Designing a minibinder against YtxJ

A cysteine in a loop, followed by a proline and an isoleucine at the start of a helix, marks this site on the bacillithiol system redox-active protein YtxJ from Paenisporosarcina cavernae. The binder has 64 residues. All structures and binding outcomes here come from computation, not measurement.

Target sequence: MTYMHTITTTEQWEQAKEHSRSEAVFVMKTSNTCPISLRAEIEYKQFETNVPKYNLVVQHARDISNLIAEELDVRHESPQVFLLKDGECIWQETHSAITRKTLQEAAENFA

Starting binder: DEEMIEAMFYFLENIPEEISPEDLEEDLESMRSYVRREIKKGPSARLRELYNAIEERLYELENQ

This is the structural model for those sequences.
């Protein structure tokens, strides 16, 4: 099981972007109140991969969630997962399409 | 997916008292999008009931 890195500060987001210069990394936005996000979070946690996994809970870091959408020029969704490489979004998926299968395909195709 | 549909009904009946309007609206919009896609795949009375319940909550939230 790969350790997940939780983003709650701007510094942690900057660290995730810096990490993405060395290798692609997953970043997932979740809501702790939404049934769709709860299911997607289970899929993400159970997804076995060598690709580093980051997560952000929107209720705890709304300003950072908005910053990410602005910086990557990607519409905010929740749940939303994307692959970050060199500080750019190179793949994304949202809502019920976030499954271990789609996550595995992304890792194989883009990371 | 019947588990997700029932989880959404449960959410609508047990909305957290302290939930912010922003979080509630975002959750409801996500649920609406999900249900709309499920209806396109295969409509059912249960899905339409859920869709209507979500829409009613969004209307109430927008008119508070």
């Amino acid at each position: 099981m790969t350790y997940m890195h939780t983003i709650t500060t701007t510094e942690q987001w900057e660290q995730a972007k810096e990490h993405s210069r060395s290798e692609a990394v997953f970043v997932m936005k979740t809501s702790n109140t939404c049934p769709i996000s709860l299911r997607a979070e289970i899929e993400y946690k159970q997804f076995e991969t060598n690709v580093p996994k980051y997560n952000l809970v929107v209720q705890h870091a709304r300003d950072i969630s908005n910053l990410i959408a602005e910086e990557l020029d990607v519409r905010h969704e929740s749940p939303q997962v994307f692959l970050l490489k060199d500080g750019e979004c190179i793949w994304q998926e949202t809502h019920s399409a976030i499954t271990r299968k789609t996550l595995q395909e992304a890792a194989e195709n883009f990371a | 997916d019947e588990e997700m549909i029932e989880a959404m009904f449960y959410f609508l009946e047990n909305i957290p008292e302290e939930i912010s309007p922003e979080d509630l609206e975002e959750d409801l919009e996500s649920m609406r999008s999900y249900v709309r896609r499920e209806i396109k795949k295969g409509p059912s009375a249960r899905l339409r009931e859920l869709y209507n319940a979500i829409e009613e909550r969004l209307y109430e939230l927008e008119n508070q």

In the starting model, the binder's M4, M8, F11 and Y34 cover the target's P35 and I36. Its second helix offers D23, E26 and D27 to nearby polar groups, while its D1 pairs with target R39. Each design adds substitutions to the running best, initially this sequence.

With I19->V/D27->M/R37->Q on the binder, predicted affinity falls relative to the running best. Binder D27 had hydrogen-bonded to target S31 and T33 and rested against C34, I19 had touched target T33, and R37 had only grazed the target. The variant has no reliable pose. Methionine cannot replace aspartate's hydrogen bonds, which is one plausible cause.

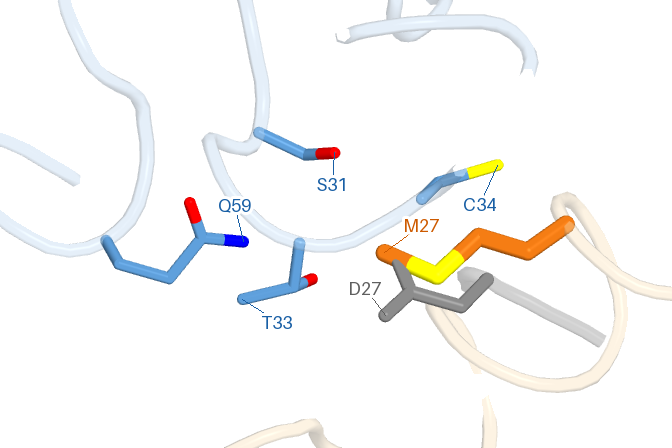
D27->M beside target S31, T33, C34 and Q59, with the old side chain gray, the new one orange and target residues blue. These views use one predicted model apiece and draw its polar contacts as dashes; the text counts only contacts that most of the models share.

Introduced into this binder, D23->S/S30->A is predicted to be about neutral, so the running best stays. Serine 23 trades a salt bridge with target R62 for a hydrogen bond and leaves Q59. Alanine 30 gives up a hydrogen bond to the target's S78 backbone but packs against H95. Neither original interaction looks essential.

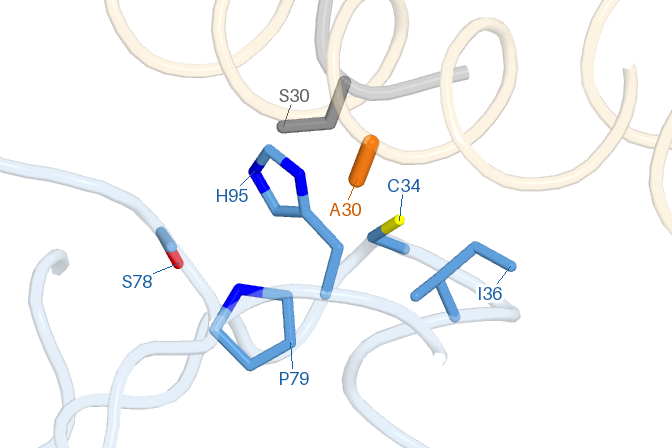
S30->A with target C34, I36, S78, P79 and H95.

The E26->D/S33->D variant is expected to bind better, and it becomes the running best. The shorter acid at 26 keeps its contacts with target R62, H76 and S78. Position 33, previously unengaged, now hydrogen-bonds to and packs against target H95. Binder A7 and S30 also reach target P35 and I36, respectively, although I19 and Y34 each lose some contact and binder E29 nears the like-charged target E77. The new bond, a closer fit, or both may account for the gain.

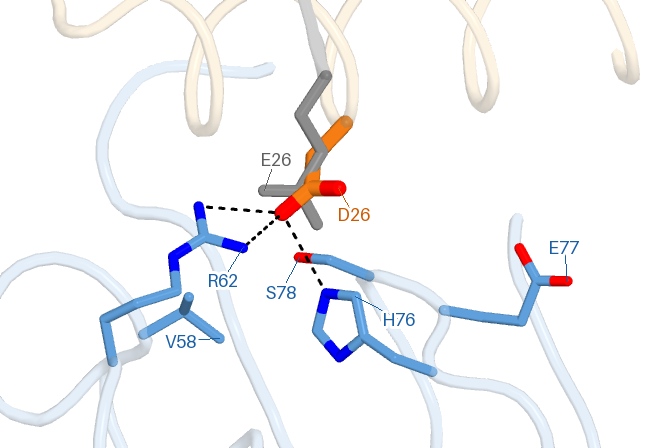
E26->D with target V58, R62, H76, E77 and S78.

With D26->E/Y34->F, computed affinity drops. Glutamate still reaches target R62 and H76 but no longer lies against S78, while phenylalanine keeps tyrosine's contact with target I36. Binder D33 loses its hydrogen bond to H95, and A7 leaves P35. The longer acid may shift the binder slightly, though the substitutions are not tested separately.

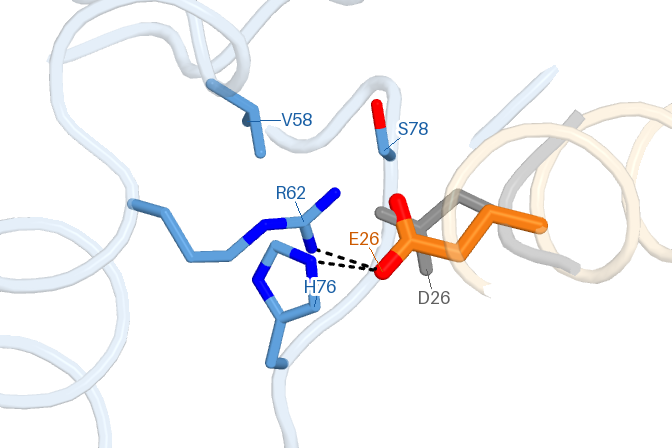
D26->E with target V58, R62, H76 and S78.

E3->P/D27->E is a large predicted setback, with no dependable pose. Binder E3 had no lasting contact, whereas D27 was bonded to target S31 and T33. Glutamate keeps the charge but may be too long for those hydroxyls. Proline could also disturb the first helix.

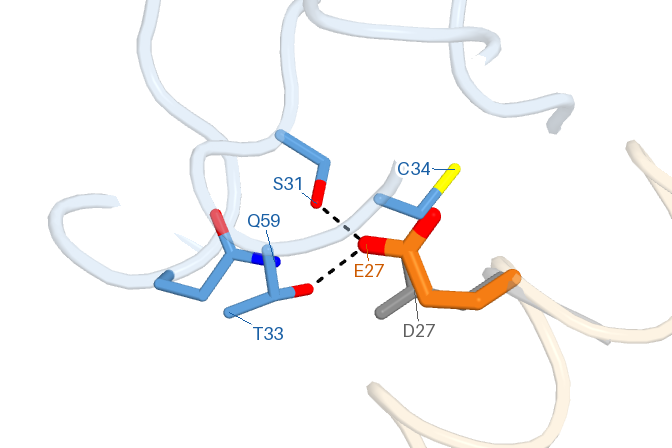
D27->E with target S31, T33, C34 and Q59.

The A7->L/R37->Q variant is modelled as a weaker binder. Alanine sat against target P35, which the larger leucine only brushes, and glutamine loses arginine's marginal contact with target S96. Binder Y34 picks up S96, but S30 leaves I36. Extra bulk at 7 apparently buys no extra packing.

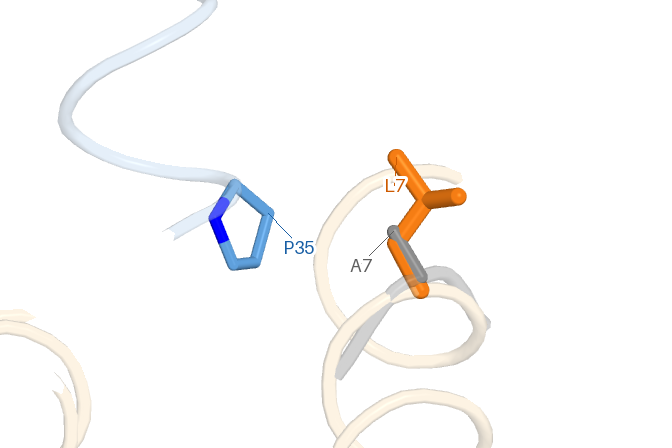
A7->L with target P35.

With Y10->G/S30->A/Y34->F, predicted affinity rises, and all three are carried forward. Binder position 10 is clear of the target before and after. Position 30 still packs against target I36 and H95, and 34 against I36. Shedding hydroxyls beside an isoleucine may suit that nonpolar surface, but the unchanged contacts do not settle which substitution helps.

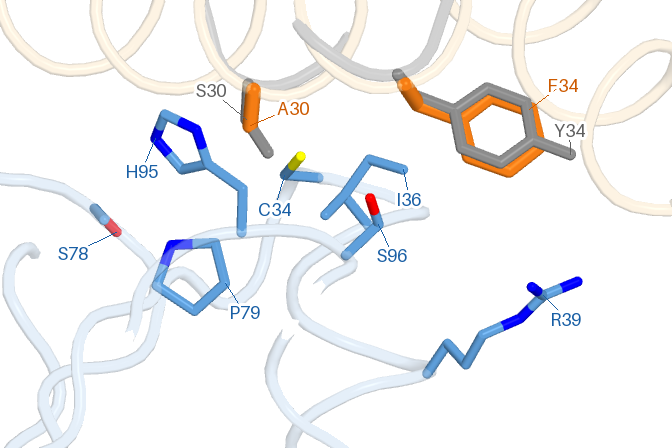
S30->A/Y34->F with target C34, I36, R39, S78, P79, H95 and S96.

Added to the running best, D1->S/E29->N/D33->E is a predicted setback. Asparagine 29 removes the like-charge approach to target E77. However, serine 1 loses the salt bridge to target R39, and glutamate 33 only skims H95, where aspartate made a hydrogen bond. Those losses probably outweigh any relief.

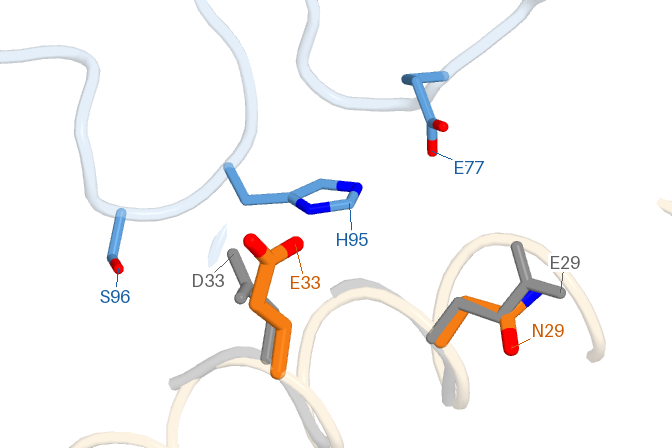
D33->E/E29->N with target E77, H95 and S96.

The E29->N/A30->Q/M31->I variant is expected to bind far less well, and it cannot be placed with confidence. Binder E29 had been near target E77, A30 against I36 and H95, and M31 against P35. Glutamine may crowd the space alanine filled, and branched isoleucine may lack methionine's reach.

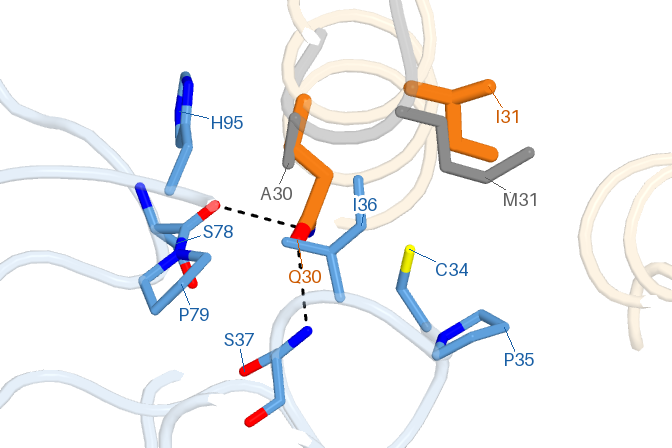
A30->Q/M31->I with target C34, P35, I36, S37, S78, P79 and H95.

With D26->S/E29->Q/D33->F, computed affinity falls sharply. None of the new side chains holds a contact. The links from 26 to target R62, H76 and S78 disappear, as does the bond from 33 to H95, and binder A30 lifts off I36 and H95. Removing the acid near target E77 and regaining binder I19's contact with T33 do not compensate, suggesting that the two aspartates help seat this helix.

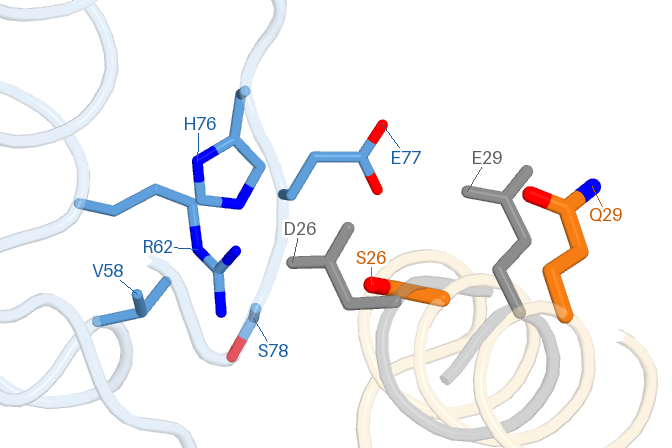
D26->S/E29->Q with target V58, R62, H76, E77 and S78.

P16->N/A30->Y/M31->V is a major setback in the prediction. Binder position 16 stays out of contact. Tyrosine 30 adds a hydrogen bond to the target's I36 backbone and reaches S37 and P79. Yet valine 31 loses target P35, as do binder M4 and F11, and F34 leaves I36. New contacts form around target T33 and C34, so the ring may be pushing the binder off its hydrophobic patch.

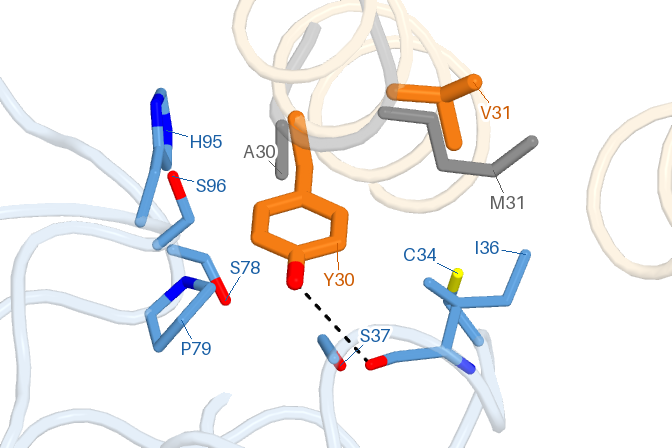
A30->Y/M31->V with target C34, I36, S37, S78, P79, H95 and S96.

The E3->A/M31->Q variant is predicted to bind much more weakly. Binder position 3 has no steady contact either way. Methionine 31 packed against target P35, whereas glutamine only grazes P35 and I36. That makes 31 the likelier cause: an amide of similar length is a poor partner for a nonpolar proline ring.

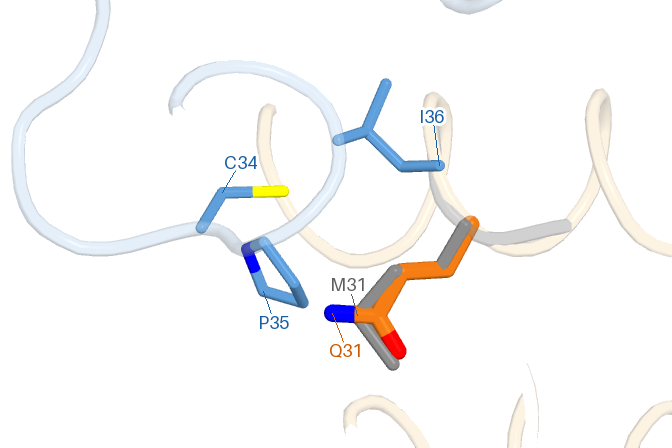
M31->Q with target C34, P35 and I36.

With M8->F/A30->S/F34->Y, predicted affinity drops steeply and no trustworthy pose remains. All three original side chains touched target I36. Serine 30 and tyrosine 34 were tolerated together in earlier designs, so suspicion falls on the rigid ring at 8, or on the combination.

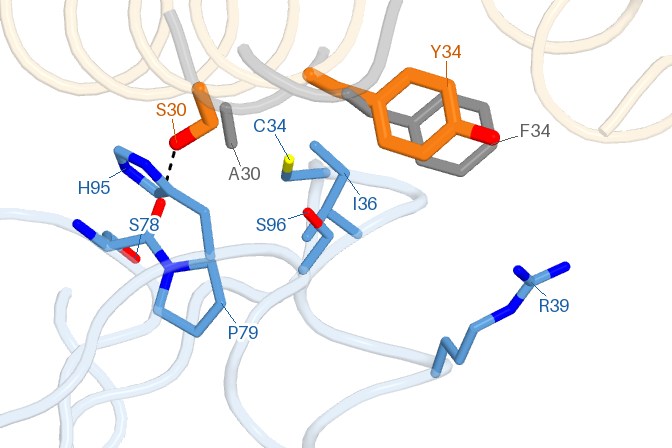
A30->S/F34->Y with target C34, I36, R39, S78, P79, H95 and S96.

Introduced together, D27->T/A30->L/D33->N is a severe predicted setback, again without a convincing pose. It alters the aspartate bonded to target S31 and T33, the alanine against I36 and H95, and the aspartate bonded to H95. Lost charge, crowding by leucine, or both could be responsible.

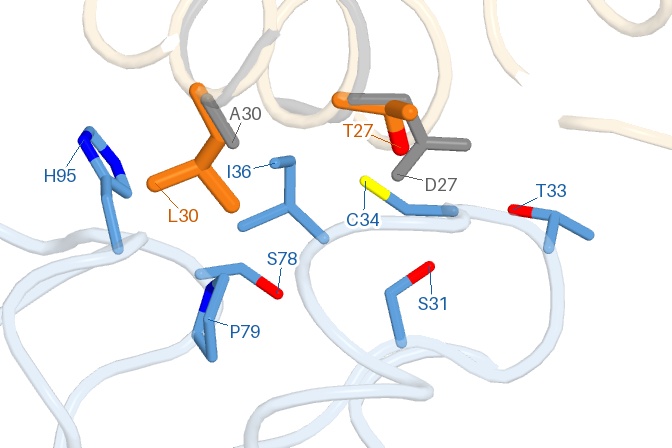
A30->L/D27->T laid onto the earlier design's pose, with target S31, T33, C34, I36, S78, P79 and H95.

The F11->Y/E60->K variant is expected to bind better and takes over as the running best. Tyrosine touches target T33 and P35 more lightly than phenylalanine did, and position 60, on the binder's third helix, stays away from the target. The contacts do not explain this gain.

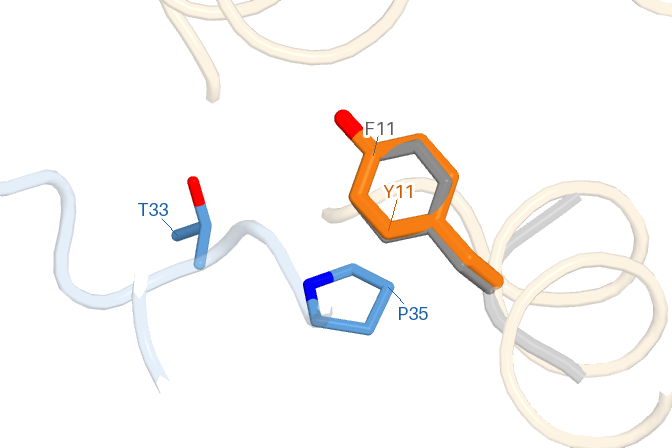
F11->Y with target T33 and P35.

With M8->V/D23->S/E25->R, computed affinity increases, and these substitutions are kept. Valine 8 gives up target I36, while binder F34 gains S96. Serine 23 again replaces Q59 packing and the R62 salt bridge with a hydrogen bond to R62. Position 25 has no steady contact before or after. The binder becomes less negative, which might help, but no single cause stands out.

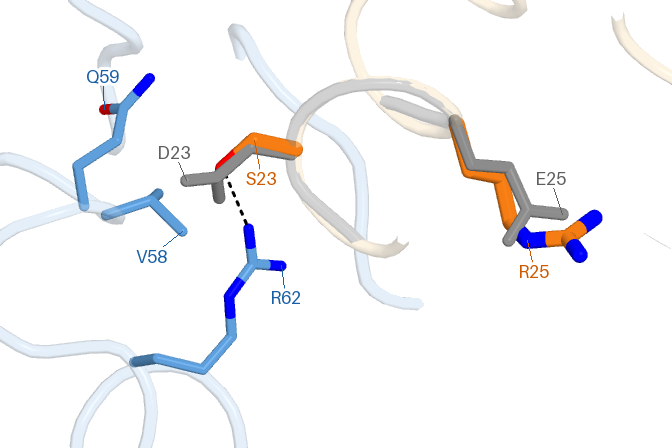
D23->S/E25->R with target V58, Q59 and R62.

That design is the overall best, with a confidently modelled interface and far better predicted binding than the start. It carries M8->V/Y10->G/F11->Y/D23->S/E25->R/E26->D/S30->A/S33->D/Y34->F/E60->K.

Final binder: DEEMIEAVFGYLENIPEEISPESLRDDLEAMRDFVRREIKKGPSARLRELYNAIEERLYKLENQ

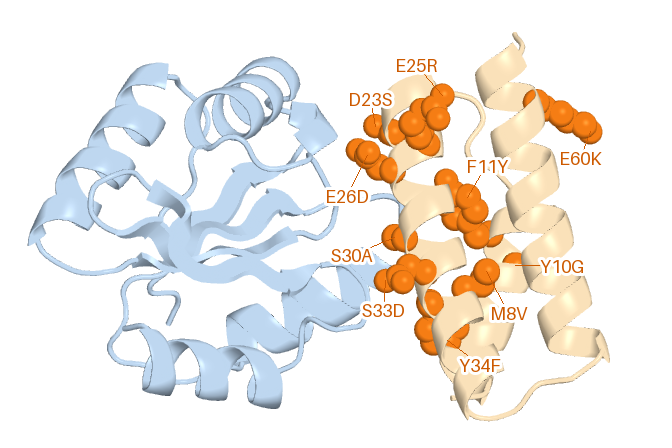
The whole final complex, with the target pale blue, the binder pale orange and side chains that differ from the start as orange spheres.

For this target, the predictions favor nonpolar cover over P35 and I36, supplied by binder M4, A7, Y11, A30, M31 and F34. Around it they favor short acids on the binder: D26 for target R62 and H76, D27 for target S31 and T33, and D33 for target H95. Binder D1 pairs with target R39, and serine suffices at 23. Binder E29 sits near target E77 but also forms a salt bridge with R75 in the final model, so it is not simply a liability.

The predictions disfavor lengthening or replacing those three aspartates, putting anything large at 30, swapping methionine 31 for a branched or polar residue, and adding bulk at 7 or 8. Since every design changes several positions at once, these preferences are inferences, best supported where they recur, at binder positions 27, 30 and 31.